Side chains at the interface of a minibinder and a UspA domain protein

The starting design was a 73-residue minibinder that lay with one strand along a strand of its target, the UspA domain protein from Acidaminococcus fermentans, and with its helix resting alongside. All the structures and binding effects here were model predictions, so experiments might tell a different story.

The target sequence was: MFQKILVPVDGSETGWKALKTAAVLGEKFQGELQVFTVTEPYDSLSLFQITLDENIMDRSNRELKKASLAILDAAKEKLTEYDFKGGVSYEEKAGNPAELILEKSREDGCDSVVMGSRGLSGITEFLLGSVSSKVSQYAEVPVFVVK

The binder started as: HNGDIEIPMTIEHDGIIFGVILRISPKGEMRVNVFAEEELGKDDPVFLYAPIKSVDEIPDMVDLQDQVLEALQ

Modelled complex:
Amino acid sequence: MFQKILVPVDGSETGWKALKTAAVLGEKFQGELQVFTVTEPYDSLSLFQITLDENIMDRSNRELKKASLAILDAAKEKLTEYDFKGGVSYEEKAGNPAELILEKSREDGCDSVVMGSRGLSGITEFLLGSVSSKVSQYAEVPVFVVK
Amino acid sequence: HNGDIEIPMTIEHDGIIFGVILRISPKGEMRVNVFAEEELGKDDPVFLYAPIKSVDEIPDMVDLQDQVLEALQ
């Protein structure tokens, strides 16, 4: 267990707590971390009936990618501060967070997921957000939720 | 909820009391949530959620959660 830990990060404080937890486990069990961030593109945000021209959508998606890469850079800095010595991979994708996290957990041979309970707020049983709720409900590996 | 059966229980392991919630879907799929009672009210509690194939795996999930908490001390 903890030989390959999937660590979804979103830039939130609970996401960073989850990264620290995963680093401690990865170090203790001599495992590697897979740091993964997902951002929703504007076409996924069309639920609000926002009609944008193609130039605005392209710029907005480039800014979202820059933000996701900045999240990964922050994760690299935190793992350096934690003095994590194990292997680490970094990946970003655009799409639905819960679906892509579940897909990655199945396809990349992770034996566990360590993730934050919520991005910013929420009130549910056990204080799970929509992403962590779906991941914990449908993952085929153990999921550790850090609050 | 979605028609799942939830069965709460407590299990003592190495002097620690663990809360366990067994969830059984209408199709018979089983999952557990495991947490230590001493973690409730702390700043950064950790909760385990895992699929299981039978109730015989529950002690293994409690042991896994105990190992995690021990590593985080």

On the binder's fourth strand, Pro45, Phe47 and Tyr49 made backbone hydrogen bonds with the target's Lys147, Val145 and Val143. Between them, Val46 and Leu48 leaned on the target's Phe144, as did Leu64 and Val68 from the binder's helix. Toward the edges, the binder's Asp44 formed a salt bridge with the target's Lys17, and its Arg31 hydrogen-bonded to the target backbone at Ser136, Gln137 and Ala139. Each mutant was built on, and compared with, the best design up to that point, which we will call the baseline.

Carrying Q65A, the binder was predicted to bind worse than the baseline. Gln65, on the binder's helix, had only grazed the target's Phe144, and alanine made no lasting contact at all. Even that light touch may have been useful, with a methyl group too short to supply it.

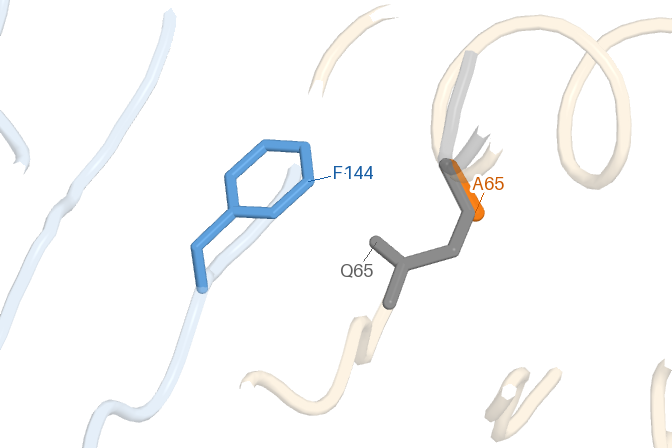
Q65A is shown near the target's Phe144, with the old side chain in gray, the new one in orange and target residues in blue. Only one of the repeated predictions is pictured each time, with dashes for its possible hydrogen bonds; the text follows the consensus of the predictions, so the two can differ.

Once F47P and L48F were introduced on the fourth strand, the binder became a far weaker one in the prediction, with no reliable placement on the target. Phe47 had paired with the backbone of the target's Val145 and rested against Lys147, while Leu48 had touched Pro142 and Phe144. Proline has no amide hydrogen to donate and could have disrupted the pairing, though the larger ring at position 48 may have shared the blame.

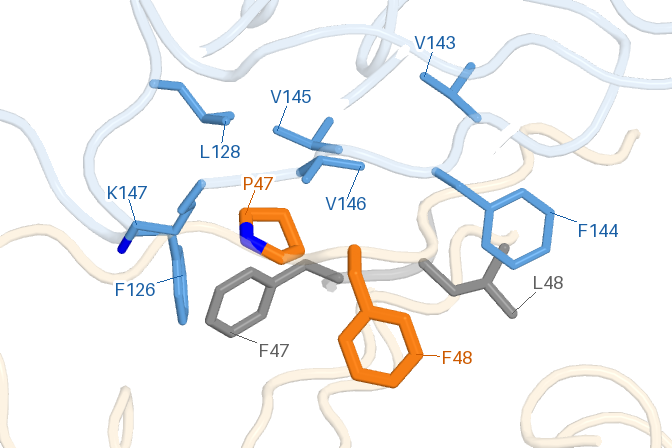
F47P and L48F are overlaid on the earlier design's pose, beside the target's Val143 through Lys147.

What was modeled next was L64I with Q67F, and the helix pair appeared to impair binding severely. The binder's Leu64 had nestled among the target's Met1, Phe2, Pro142 and Phe144, whereas Gln67 had just brushed Phe29. The mutant could not be positioned with confidence. Isoleucine's branch near the backbone or phenylalanine's bulk might have spoiled the fit, and we could not separate the two.

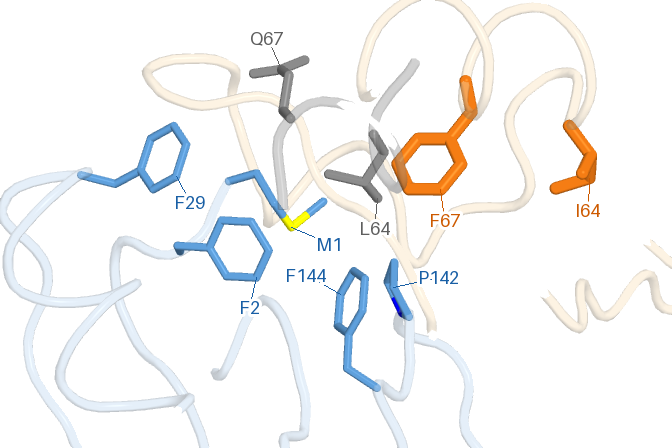
L64I and Q67F are laid onto the earlier design's pose, with the target's Met1, Phe2, Phe29, Pro142 and Phe144.

With Y49L and L72S, the binder was expected to bind much worse than the baseline. Leucine at strand position 49 kept the backbone bond to the target's Val143 and the contacts with Ser136 and Val145, but lost Leu128. On the helix, serine scarcely reached the target's Thr21 and Val24, which Leu72 had covered. Elsewhere, the binder's Val46 gained the target's Val146, and Arg31 let go of Tyr138. Reduced nonpolar coverage at either site, or both, was a likely cause.

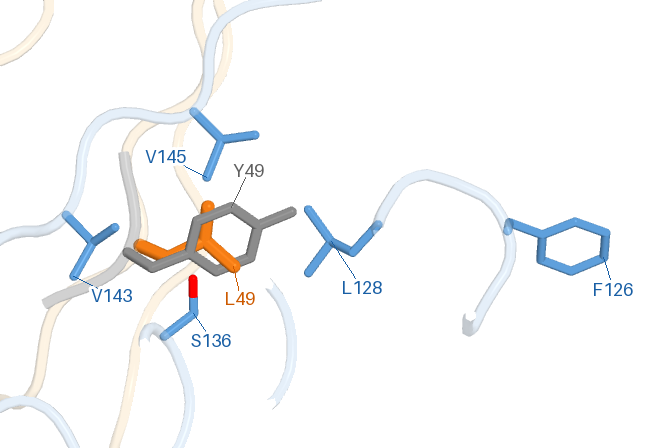
Y49L is shown with the target's Leu128, Ser136, Val143 and Val145.

Once L64D was introduced, the binder became weaker by prediction. Of leucine's partners on the target, aspartate kept Met1 and lost Phe2, Pro142 and Phe144, and the binder's Arg31 again slipped off Tyr138. A short, charged side chain was presumably ill suited to this oily patch, since shielding a carboxylate from water is costly.

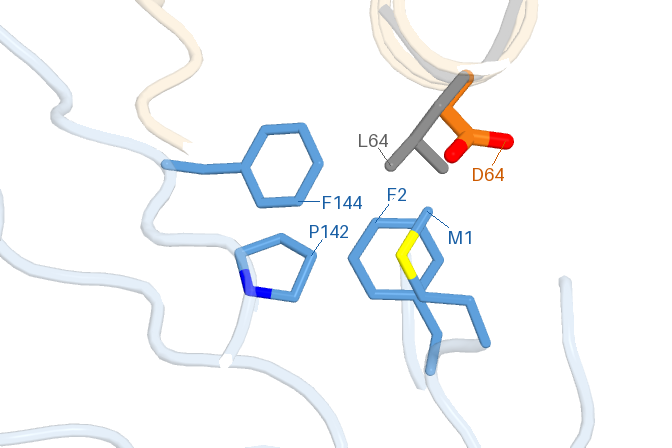
L64D is shown among the target's Met1, Phe2, Pro142 and Phe144.

The substitution modeled in the next case was E39D, and it appeared to enhance binding. This loop position had no persistent contact with the target as either glutamate or aspartate, so the contacts offered no explanation. The charge was the same and the side chain one carbon shorter. Asp39 joined the baseline.

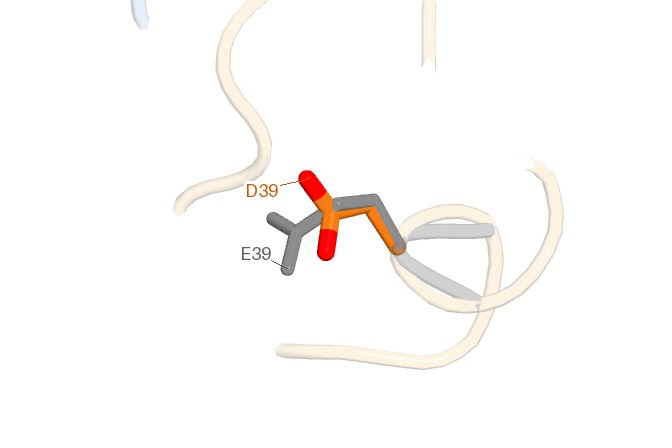
E39D is shown in close-up, with no target residue near enough to draw.

Carrying D43E, the binder was predicted to bind much like the baseline. Here an acidic loop residue grew by one carbon, and neither version held on to the target, which fitted the lack of effect. Asp43 stayed.

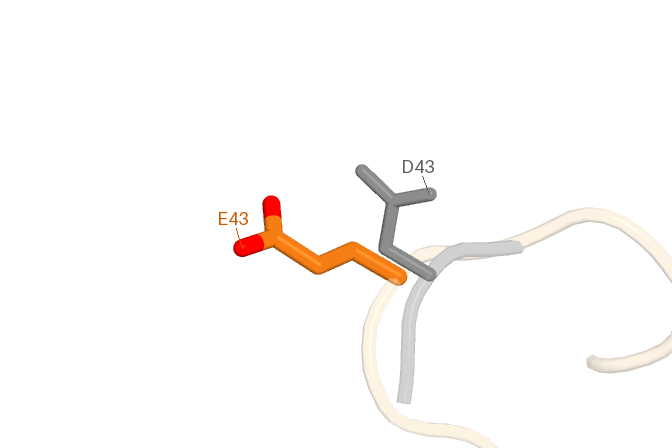
D43E is shown without target residues, as none lay close enough.

Once A71R was introduced on the helix, the modeled binder became a weaker one. Alanine had sat against the target's Lys28. Arginine kept that contact and added Phe29, while the binder's Leu72 picked up Leu25. So more contact did not bring a better prediction, perhaps because the long side chain crowded the site or put a positive charge beside a lysine.

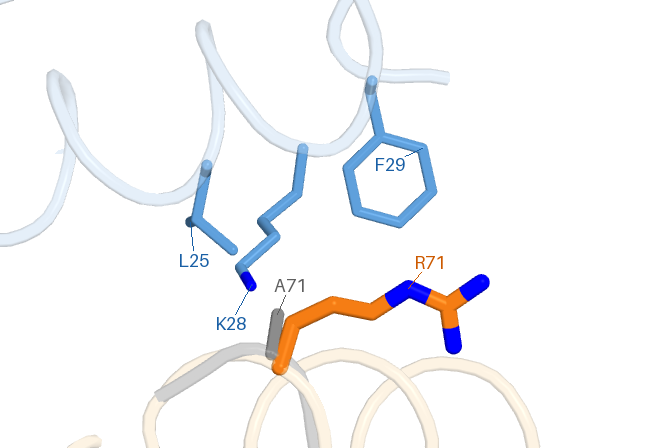
A71R is shown facing the target's Leu25, Lys28 and Phe29.

We then come to L48E, which in the model appeared to impair binding drastically. The binder's Leu48 had lain against the target's Pro142 and Phe144, and with glutamate there no dependable pose emerged. This substitution came alone, so it pointed directly at position 48, where a charge probably could not replace nonpolar packing in the middle of the paired strand.

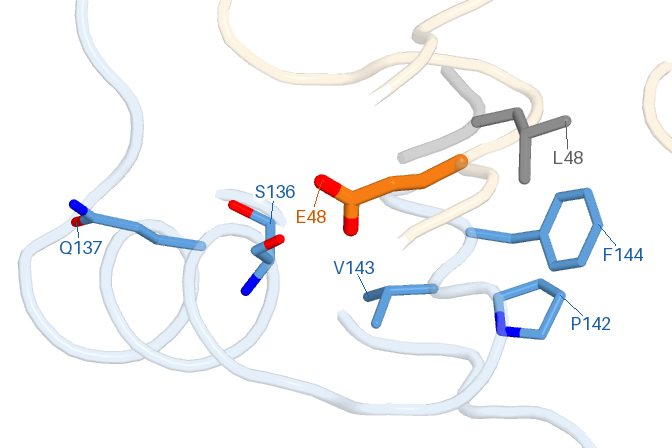
L48E is overlaid on the earlier design's pose, near the target's Pro142, Val143 and Phe144.

Carrying K42S, the binder was computed to bind better than the baseline. Neither lysine nor serine at this loop position made a sustained contact with the target. Removing a positive charge from a loop that approached the target's Lys17 and Lys147 might have helped, but the contacts did not show why. Ser42 was carried forward with Asp39.

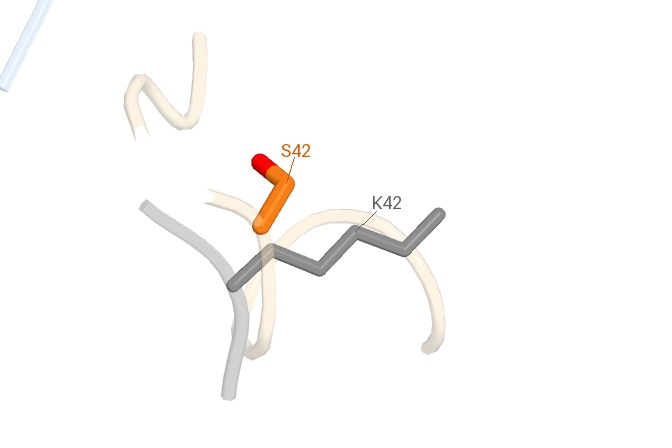
K42S is shown on its own, with no target residue within drawing range.

Once D44F was introduced in the same loop, the binder became much weaker in the prediction. Aspartate had both rested on the target's Lys17 and formed a salt bridge with it, and phenylalanine kept only the packing. The lost charge pair may have contributed, but so may the awkwardness of a large, water-avoiding ring at this polar spot.

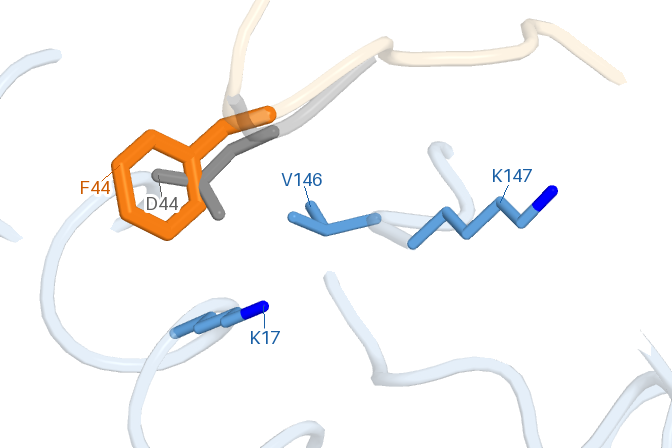
D44F is shown with the target's Lys17, Val146 and Lys147.

What was modeled in the following mutant was L48F with A71F, and it appeared to impair binding greatly. On the strand, Phe48 kept the target's Phe144 but lost Pro142. On the helix, Phe71 added Phe29 to the existing Lys28 contact. Other contacts shifted too: the binder's Phe35 and Phe47 reached the target's Phe126, and Phe47 also met Leu128, while Asp44 stopped packing against Lys17 and Leu64 left Pro142. That suggested the added bulk had nudged the binder out of its seat, though neither ring could be singled out.

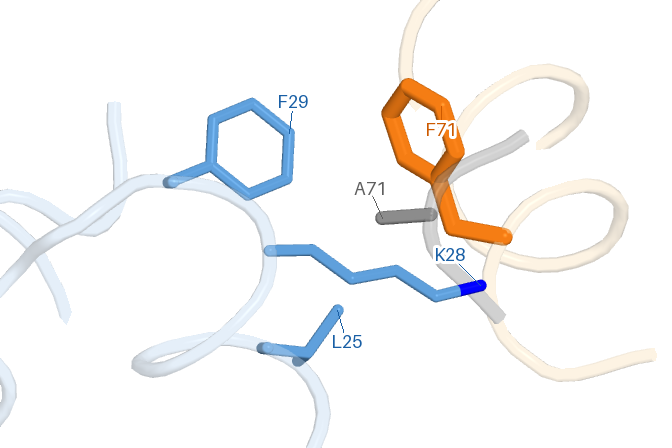
A71F is shown beside the target's Leu25, Lys28 and Phe29.

With P45G and Q65M, the binder was predicted to bind better than the baseline. At the start of the fourth strand, glycine gave up proline's packing on the target's Lys147 but kept the backbone bond, and the binder's Ser42 gained a backbone hydrogen bond to that same lysine. On the helix, methionine settled onto Phe144, which glutamine had only skimmed. The binder's Asp44 lost its packing on Lys17, and Leu64 lost Pro142. A freer backbone or fuller coverage of Phe144 could have explained the gain, and both substitutions entered the baseline.

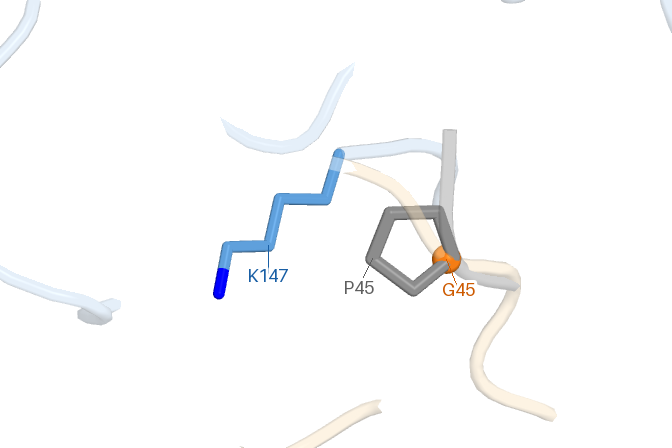
P45G is shown next to the target's Lys147.

Once R31V and G45Q were introduced, the binder became neither tighter nor weaker in the model. On the third strand, valine lost arginine's hydrogen bonds and its packing on the target's Gln137 and Tyr138, only brushing Ser136 and Gln137. Gln45 kept the backbone bond to Lys147, though Ser42 lost its own. Meanwhile the binder's Phe47, Pro51 and Leu64 gained the target's Leu127, Val141 and Pro142, respectively, which may have offset the losses. The baseline did not change.

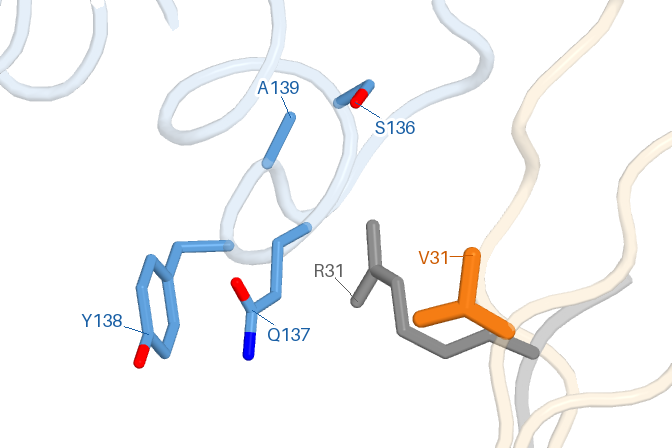
R31V is shown with the target's Ser136, Gln137, Tyr138 and Ala139.

The pair modeled next was N2D with D44A, both in loops, and it appeared to leave binding unaffected. The binder's Asn2 had lightly touched the target's Gln137, and aspartate made no stable contact. Ala44 gave up the salt bridge with Lys17 and merely grazed Lys147. Unless N2D compensated, that bridge was dispensable in this baseline, which hinted that the ring itself had been the trouble in D44F. Neither substitution was kept.

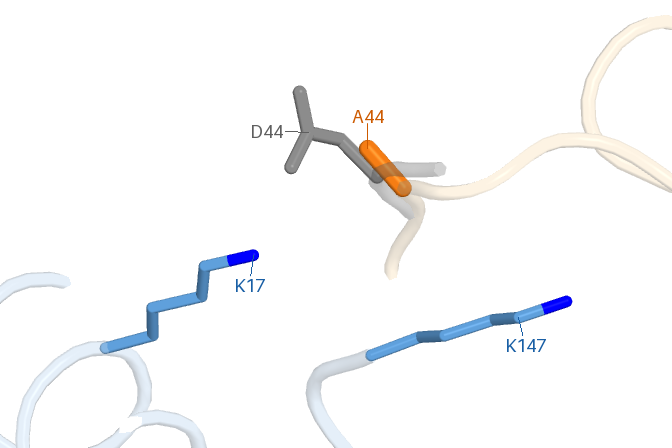
D44A is shown near the target's Lys17 and Lys147.

Carrying D43A and V46A, the binder was expected to bind worse than the baseline. Loop position 43 now skimmed the target's Lys17 and Lys147 with either side chain. On the strand, Ala46 lost valine's hold on Phe144 and only brushed Val145 and Val146, while the binder's Asp39 gained a backbone hydrogen bond to Lys147. Uncovering Phe144 was a plausible cause, though losing a negative charge near the lysines could also have mattered.

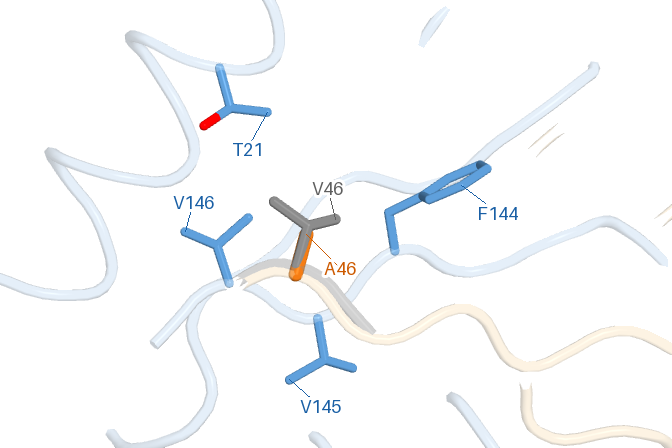
V46A is shown with the target's Thr21, Phe144, Val145 and Val146.

Once R31V and L48K were introduced, the binder became far weaker by prediction and had no trustworthy pose. The baseline had used Arg31 to bond with the target backbone at Ser136, Gln137 and Ala139, and Leu48 to cover Pro142 and Phe144. Since R31V had been tolerated alongside G45Q, lysine was the likelier culprit, echoing glutamate at the same position.

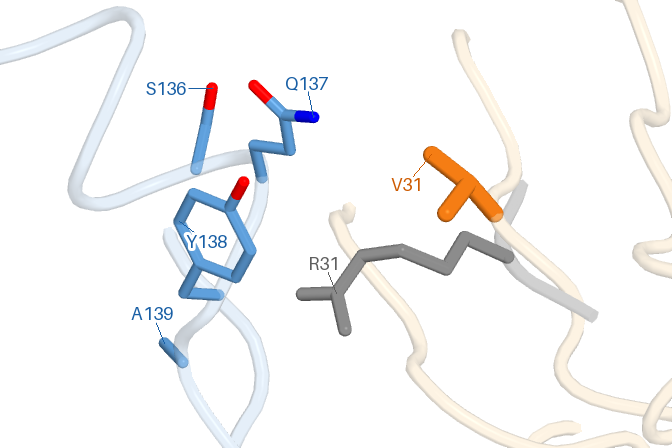
R31V is laid onto the earlier design's pose, beside the target's Ser136 through Ala139.

The best design overall therefore carried E39D, K42S, P45G and Q65M. It was predicted to bind far better than the starting design, with a confidently modeled interface.

Its sequence was: HNGDIEIPMTIEHDGIIFGVILRISPKGEMRVNVFAEEDLGSDDGVFLYAPIKSVDEIPDMVDLMDQVLEALQ

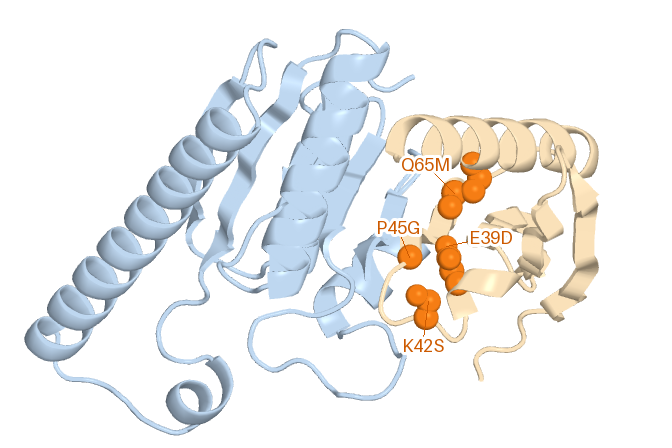
The final complex is shown with the target in pale blue, the binder in pale orange and the side chains that differ from the start as orange spheres.

So what did this target want? The predictions favored a binder strand paired through positions 45, 47 and 49 with the target's Lys147, Val145 and Val143, and nonpolar side chains gathered around the target's Phe144. On the binder, that meant Val46, Leu48, Leu64, Met65 and Val68, although the last was never varied. The best design also kept aromatic rings at 47 and 49, a small alanine at 71 and a leucine at 72 against the target's Thr21 and Val24. In the loop before the strand, the predictions preferred the shorter, polar Asp39 and Ser42, for reasons that remained unclear, while the polar contacts of Arg31 and Asp44 seemed negotiable.

The predictions argued against charge at binder positions 48 and 64, phenylalanine at 44, arginine at 71 and alanine at 65. With less certainty, because these came in pairs, they also discouraged proline at 47, phenylalanine at 48 or 71, and smaller side chains at 46, 49 or 72. Overall they favored a snug nonpolar fit beside an intact strand pairing.